The binder covers a surface of a PepSY domain-containing protein from Naasia where an exposed strand edge runs beside a helix. Nonpolar side chains lie between the two, bordered by acidic ones.

Target sequence: MIQLGTRWAYGATPPSRLTEDVVGIIRDVEVLALEEGGEGDADPRESMWTLTWLEGRPHATLEFITSTGVQYTVTVNSVTGAAEVLVTDDQAESDGWDD

Starting design, an 88-residue minibinder: KRRTIRISNEDLNEVVERVMEKMPDEVEKLAKSEKFLERREFRKKAEKLLDDVMDEIGPDLDKKEKRFFIRFVMRRMLLILRRLRKAQ

Folding the sequences together gives this model.
């Protein structure tokens, strides 16, 4: 059985089931993704969010991978229920010298 | 291999509150209006204070994790100030 997730456009109002704390991090992520940009001039403003629910917890992923391979997921902590953001980095070894 | 950096809303709020507590005049000014020079000076002072605050109460982060965490802190502070201005 295929579960279809809820999807919404970058910048649009997230689903109403999400708490203010989760929505707040979603907005933070949108700003950071725009500042970082994507591979090959990809623009995050044209991307979508996908929400899935796992064991009652939300997982909202921005369908956008930055130029350095980072993707953002907004979720809640499985123990405390507090909102958090997961930054997934496919190429962790390239970080040494851009500062 | 692949790594996932976890940034807690609770840790963000704690650091944000501590930084803003150290900048009461700048917070008051930006809560009333958003002028370019005041926003620029807020960011400069906050960046300096953030190093000290991260040492005092920040989560134990490596260099890359800390860079992402700091970006979220700075963004959150500006959004709080925007919300305060709209409430007036």
């Amino acid at each position: 059985m295929i579960q279809l997730g809820t999807r919404w456009a970058y910048g649009a109002t997230p689903p109403s089931r999400l708490t203010e704390d989760v929505v707040g991090i979603i907005r933070d992520v949108e700003v950071l993704a725009l500042e970082e940009g994507g591979e090959g001039d990809a623009d995050p403003r044209e991307s979508m969010w996908t929400l899935t629910w796992l064991e009652g917890r939300p997982h909202a992923t921005l369908e956008f991978i930055t130029s350095t391979g980072v993707q953002y997921t907004v979720t809640v902590n499985s123990v405390t229920g507090a909102a958090e953001v997961l930054v997934t980095d496919d190429q962790a070894e390239s970080d040494g010298w851009d500062d | 291999k692949r790594r996932t950096i976890r940034i807690s809303n609770e840790d963000l709020n704690e650091v944000v509150e501590r930084v803003m507590e150290k900048m009461p005049d700048e917070v008051e000014k930006l809560a009333k209006s958003e002028k370019f020079l005041e926003r620029r000076e807020f960011r400069k002072k906050a960046e300096k204070l953030l190093d000290d605050v991260m040492d005092e109460i920040g989560p134990d982060l490596d260099k890359k994790e800390k860079r992402f965490f700091i970006r979220f802190v700075m963004r959150r502070m500006l959004l709080i100030l925007r919300r305060l201005r709209k409430a007036q």

All structures and outcomes here come from predictions of the interface, not from measurements.

At the start, the binder's strand 1 pairs with the target's strand edge, the beginning of helix 1 sits alongside, and helix 4 lies against the target's helix and sheet. Each variant is made from the current lead, initially the starting design, and compared with it. Target residues are always called "target"; all others belong to the binder.

Problem. What does R71K, in helix 4, do?

Solution. Predicted affinity increases, and the variant becomes the current lead. Arginine and lysine both form a salt bridge with target E36, so the charge pairing survives. The shorter lysine may fit more comfortably, but the contacts do not explain the gain.

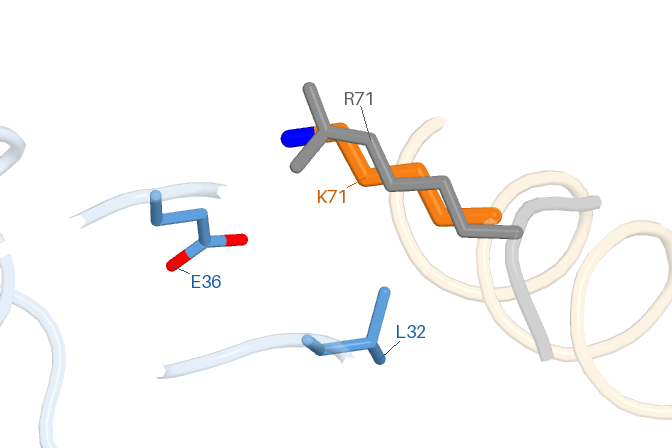
R71K near target L32 and E36, with the old side chain gray, the new one orange and target residues blue. These views use one predicted model apiece and draw its polar contacts as dashes; the text follows the consensus of the predictions, so the two can differ.

Problem. How do T4I in strand 1, N9Y in helix 1 and F68Y in helix 4 fare together?

Solution. The combination is computed to be favorable, and all three edits are carried forward. Y9 keeps the asparagine's packing against target I25 and A83 and its backbone hydrogen bond to the latter, while also reaching target V85 and hydrogen bonding to target D28. Y68 stays against target V87 and trades contact with target V70 for packing and a hydrogen bond at target D89. I4 only grazes the strand where threonine rested on target L86, and R2 loses its salt bridge to target D90.

Tyrosine plausibly suits these sites because its ring covers nonpolar surface while its hydroxyl reaches an acid, though no single edit can be credited.

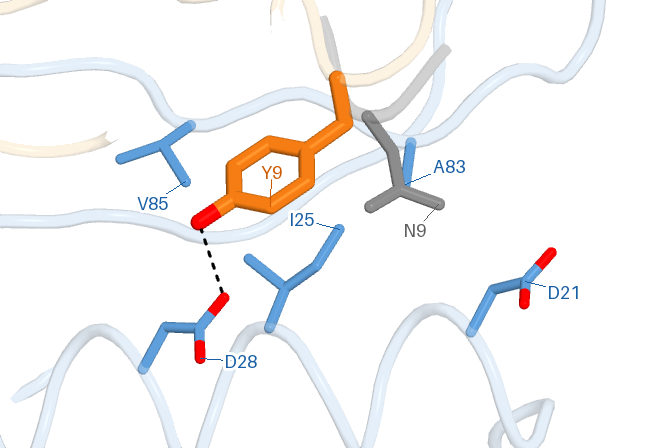
N9Y among target D21, I25, D28, A83 and V85.

Problem. Does I70G, which removes a side chain from helix 4, change the prediction?

Solution. Predicted affinity is about the same, so the current lead stays. Neither residue has a lasting contact with the target. The hydrogen bond from Y68 to target D89 disappears, which suggests that this bond alone is not decisive.

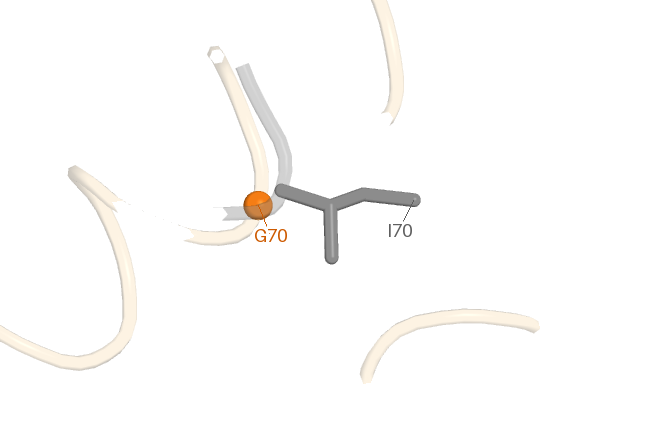
I70G, with no target residue close enough to draw.

Problem. What follows from K64Y in helix 4?

Solution. The variant is less likely to bind, by the model, and is set aside. Lysine forms a salt bridge with target D89. Tyrosine hydrogen bonds to that residue and lies against it and target A92, but carries no charge. Near the target's acidic tail, a positive charge is probably worth more than the added packing.

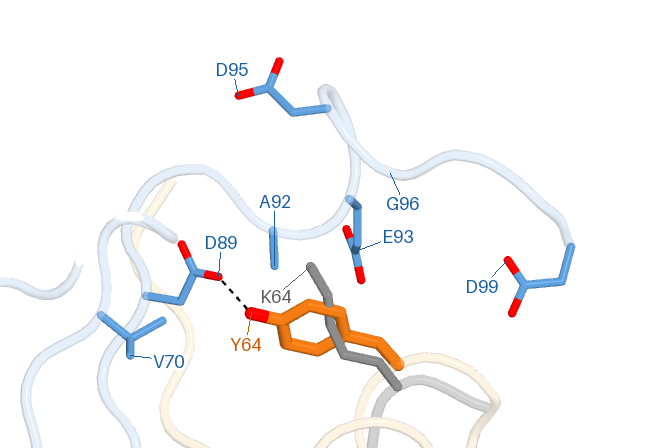
K64Y with nearby target residues, including D89, A92 and E93.

Problem. Suppose K64Y comes with R39Y in helix 3 and R76H in helix 4. What happens?

Solution. Predicted affinity decreases, and the edits are dropped. Y64 again replaces the salt bridge to target D89 with a hydrogen bond, and H76 makes the same exchange at target D28. Position 39 has no stable contact either way. Histidine is shorter than arginine and mostly neutral, so it may be a poorer partner for an acid, but K64Y alone could account for the result.

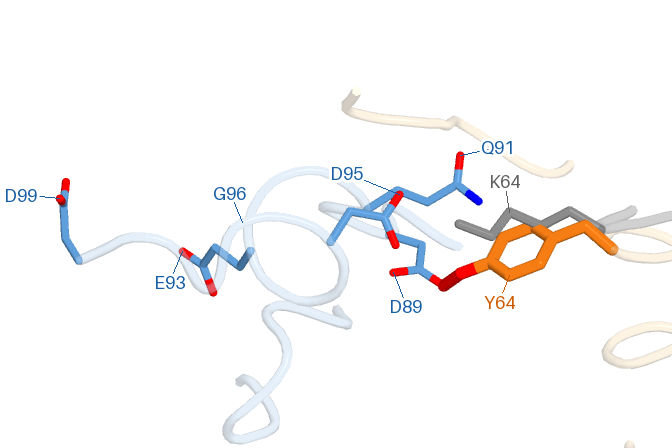
K64Y with target D89, Q91, E93, D95, G96 and D99.

Problem. How does helix 4 respond to K63A, K64E and R76H?

Solution. This set is computed to be strongly unfavorable and is not kept. E64 puts a negative charge beside target D89, where lysine supplied a salt bridge. H76 hardly reaches target D28, giving up another, and Y68 loses its hydrogen bond to target D89. Position 63 stays out of steady contact. Turning attraction into repulsion probably contributes to the size of the loss, although K64E is not tested alone.

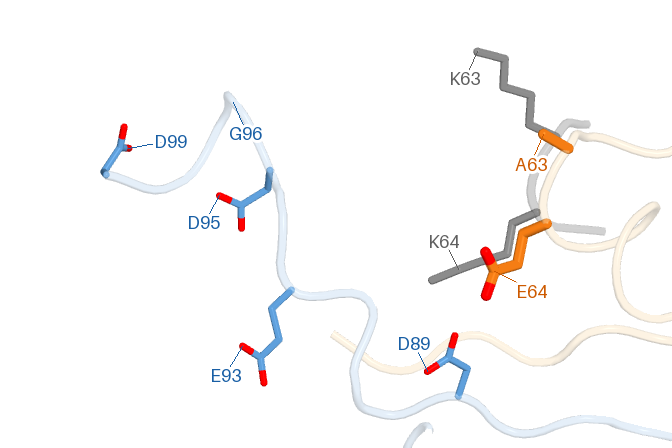
K64E and K63A near target D89, E93, D95, G96 and D99.

Problem. What is the effect of R67K in helix 4?

Solution. The edit is computed to be roughly neutral, and the current lead is retained. Arginine only brushes target D95, and lysine has no persistent partner, so there seems little to lose. A new contact between L79 and target V31 brings no evident benefit.

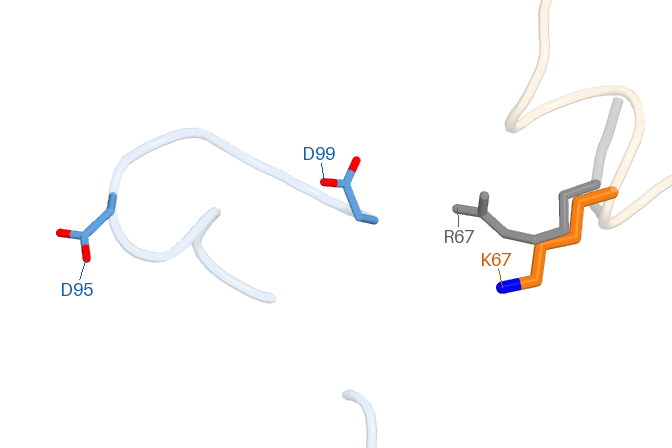
R67K with target D95 and D99.

Problem. What comes of R6Y in strand 1 plus R75G, R76L and R82I in helix 4?

Solution. Predicted affinity decreases sharply, and the variant is discarded. In the current lead, R6, R75 and R76 form salt bridges with target E84, E35 and D28 respectively, while R82 has no regular partner. The variant cannot be placed reliably on the target, so its contacts are unknown. Removing so much positive charge opposite an acidic surface is a likely cause, and glycine may also weaken the helix.

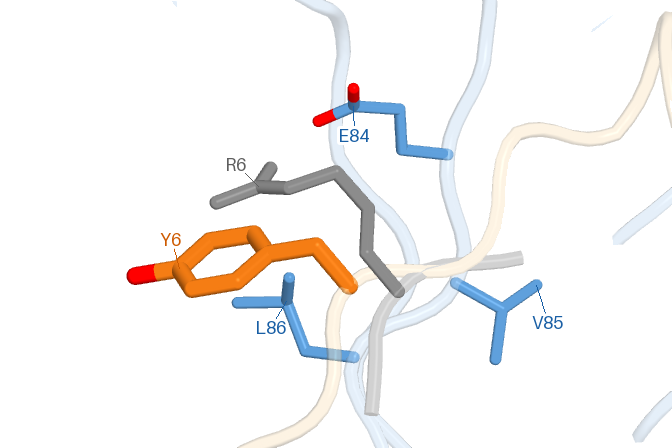
R6Y with target E84, V85 and L86.

Problem. Consider R2Y in the opening loop, S8M in strand 1 and the reversion Y68F. Which way does the prediction go?

Solution. By the model, this variant is far less likely to bind, and it is rejected. F68 rests on target V70 and V87 but loses the tyrosine's packing and hydrogen bond at target D89. Y2 adds contact with target D90, and M8 lies against target N77 and E84, where serine made only glancing contact. Y9 no longer packs against target A83. The losses around both tyrosines of the current lead may matter, but they do not clearly explain so large a drop.

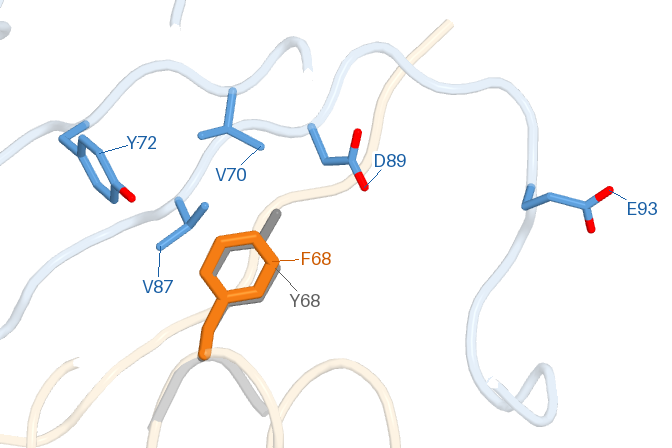
Y68F among target V70, Y72, V87, D89 and E93.

Problem. What do K1T at the N terminus, Y9I, Y68N and K71L do together?

Solution. They are computed to be highly unfavorable, and none is kept. The edits remove both tyrosines that link nonpolar patches to target D28 and D89, along with the charge that pairs with target E36. K1 has only faint contacts to lose. No trustworthy bound arrangement emerges, perhaps because several anchors vanish at once.

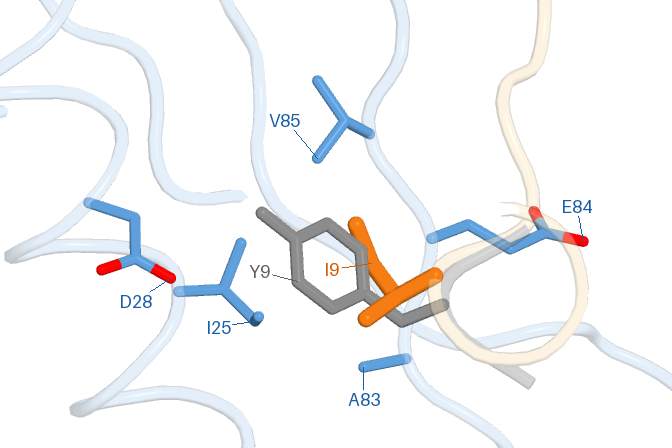
Y9I with target I25, D28, A83, E84 and V85.

Problem. E47K reverses a charge in helix 3. How does it fare?

Solution. The variant is about as likely to bind as the current lead, by the model, and is not adopted. Neither side chain engages the target steadily. Extra positive charge apparently does little without an acidic partner within reach.

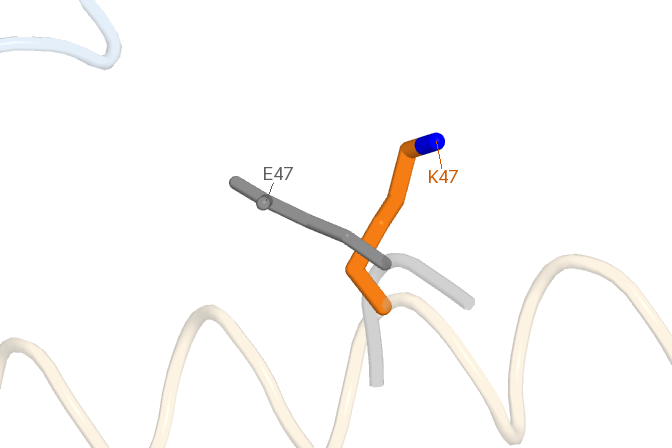
E47K, with no target residue near enough to be shown.

Problem. What results from R6M in strand 1, E10R in helix 1 and F72L in helix 4?

Solution. There is a large decrease in predicted affinity, so the current lead stands. F72 normally nestles among target V29, L32, Y72 and V85, spanning helix and sheet. R6 pairs with target E84 and lies across target L86, and E10 touches target A82. The variant's placement is too uncertain to give contacts. Leucine may underfill the nonpolar hollow and methionine cannot form a salt bridge, but the three edits cannot be separated.

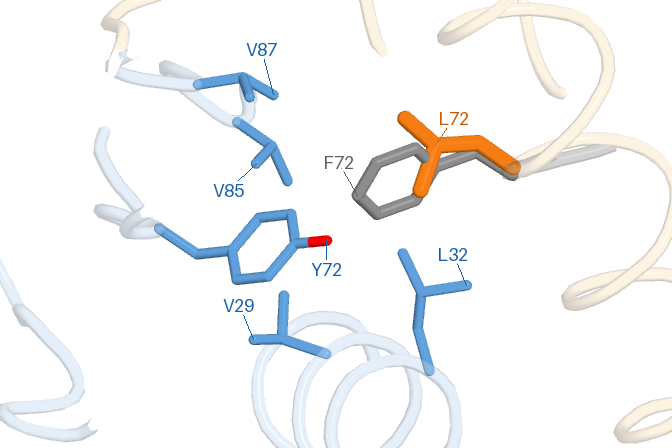
F72L, with the variant laid onto the earlier design's pose, among target V29, L32, Y72, V85 and V87.

Problem. How does the design respond to K1S, with E47K and D51T in helix 3 and L79M in helix 4?

Solution. It is more likely to bind, by the model, and all four edits enter the current lead. M79 packs against target R27, whereas leucine lay against target D28. S1 skims target D89, D90 and Q91 as lysine did, and positions 47 and 51 have no steady contacts. Flexible methionine may fit well along the nonpolar stem of the target arginine. That remains a guess, since only E47K has been tried alone, with little effect.

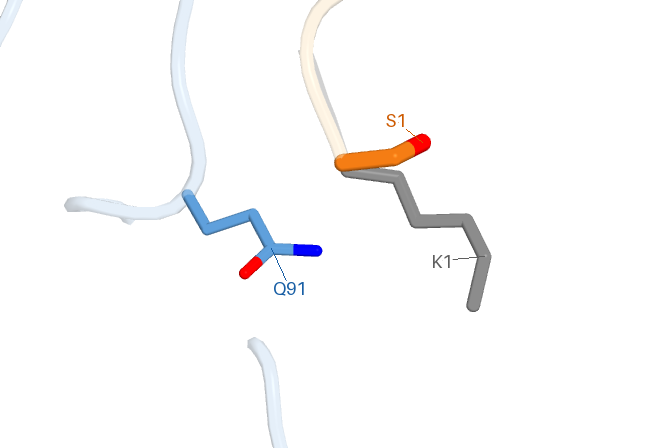
K1S beside target Q91.

Problem. What does Y9L do in helix 1?

Solution. The edit is computed to be unfavorable, so tyrosine stays. Leucine keeps the backbone hydrogen bond to target A83 and the packing against it and target I25, and it adds target D21. It loses target V85 and the hydrogen bond to target D28. Elsewhere, I7 and E10 gain packing, and Y68 switches its hydrogen bond from target D89 to target T68. This single edit suggests that nonpolar bulk is only part of what the site rewards, with tyrosine's reach and hydroxyl supplying the rest.

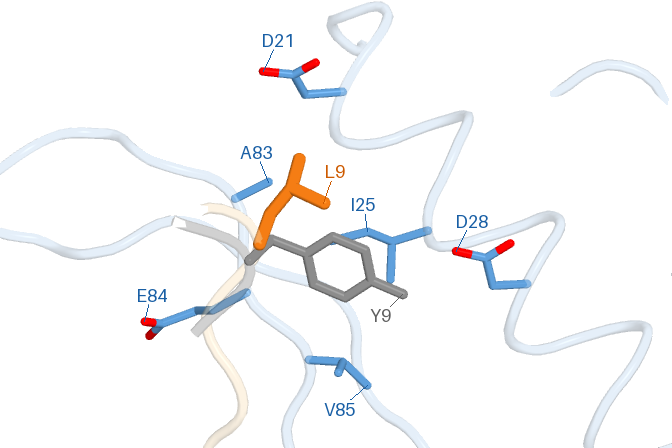
Y9L among target D21, I25, D28, A83, E84 and V85.

Problem. What happens with R3L in strand 1, R39W in helix 3 and R76Y in helix 4?

Solution. Predicted affinity decreases greatly, and the edits are left behind. In the current lead, R39 now forms a salt bridge with target E35, and R76 has one with target D28. Neither aromatic replacement makes a firm contact. L3 preserves the backbone hydrogen bond to target D89 and adds packing against target A92, but the binder shifts, and K64 and K71 lose their salt bridges too. The charge pairs may work together to hold the binder in position.

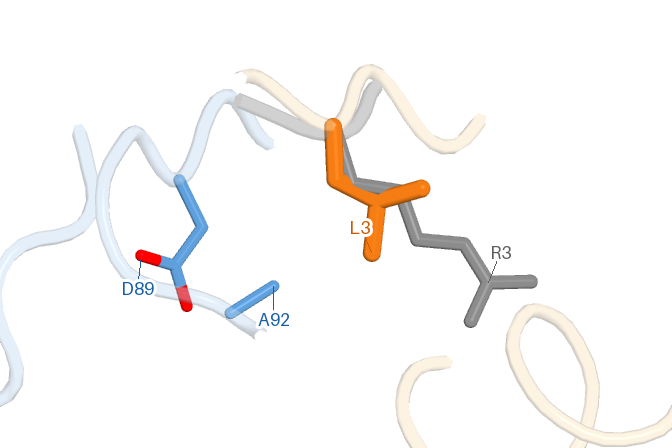
R3L near target D89 and A92.

Problem. What is the outcome of R39N combined with Y68F, F72D and R75Y in helix 4?

Solution. The model makes this variant much less likely to bind, and it is not taken forward. The edits remove both arginines paired with target E35 and the hydroxyl that meets target D89. They also put an aspartate where F72 fills a nonpolar hollow. Burying a negative charge there would probably be costly, but without a dependable complex the cause cannot be assigned.

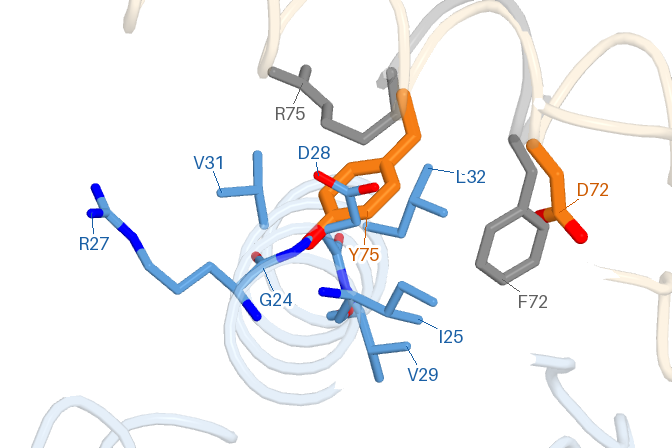
R75Y and F72D, with the variant laid onto the earlier design's pose, near target residues including D28, V29, V31 and L32.

Problem. What does R67K do when applied to this current lead?

Solution. Predicted affinity is essentially unchanged, and arginine stays. Neither residue holds a contact with the target and the charge is conserved, which fits the earlier result at this position.

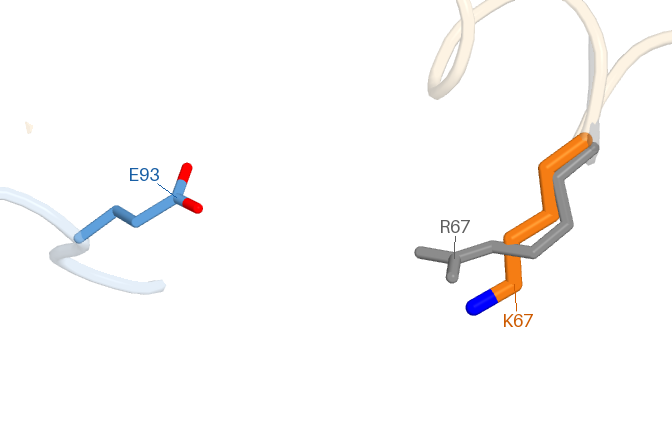
R67K near target E93.

The best design overall carries K1S, T4I, N9Y, E47K, D51T, F68Y, R71K and L79M. By the model, it is far more likely to bind than the starting design, and its interface is predicted with confidence.

Final sequence: SRRIIRISYEDLNEVVERVMEKMPDEVEKLAKSEKFLERREFRKKAKKLLTDVMDEIGPDLDKKEKRYFIKFVMRRMLMILRRLRKAQ

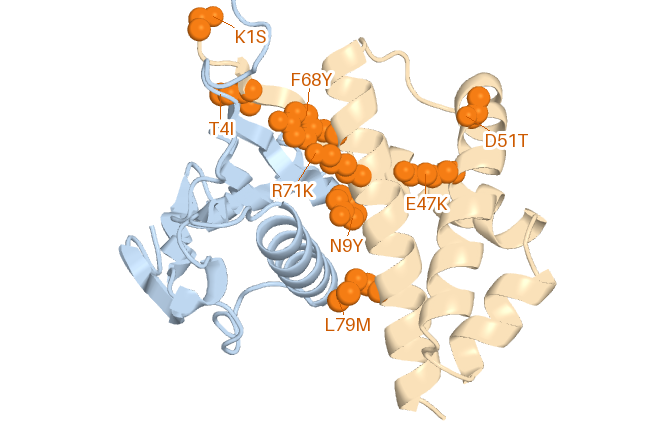
The whole final complex, with the target pale blue, the binder pale orange and side chains that differ from the start as orange spheres.

The predictions favor a binder that extends the target's sheet, with backbone hydrogen bonds from positions 3, 5, 7 and 9 to target D89, V87, V85 and A83. Aromatic side chains cover the nonpolar surface: F72 fills the hollow between helix and sheet, while Y9 and Y68 pack at its margins and offer hydroxyls to target D28 and D89. Of these three, only Y9 is supported by an isolated edit.

Around that center, the predictions favor long, positive side chains facing particular acids: R6 for target E84, R39 and R75 for target E35, K64 for target D89, K71 (in preference to arginine) for target E36, and R76 for target D28. Positions 47, 67 and 70 tolerate the edits tried. The computed results argue against neutralizing those charge pairs, placing an acid beside target D89 or in the hollow, and shrinking the aromatic anchors, even when new packing appears elsewhere.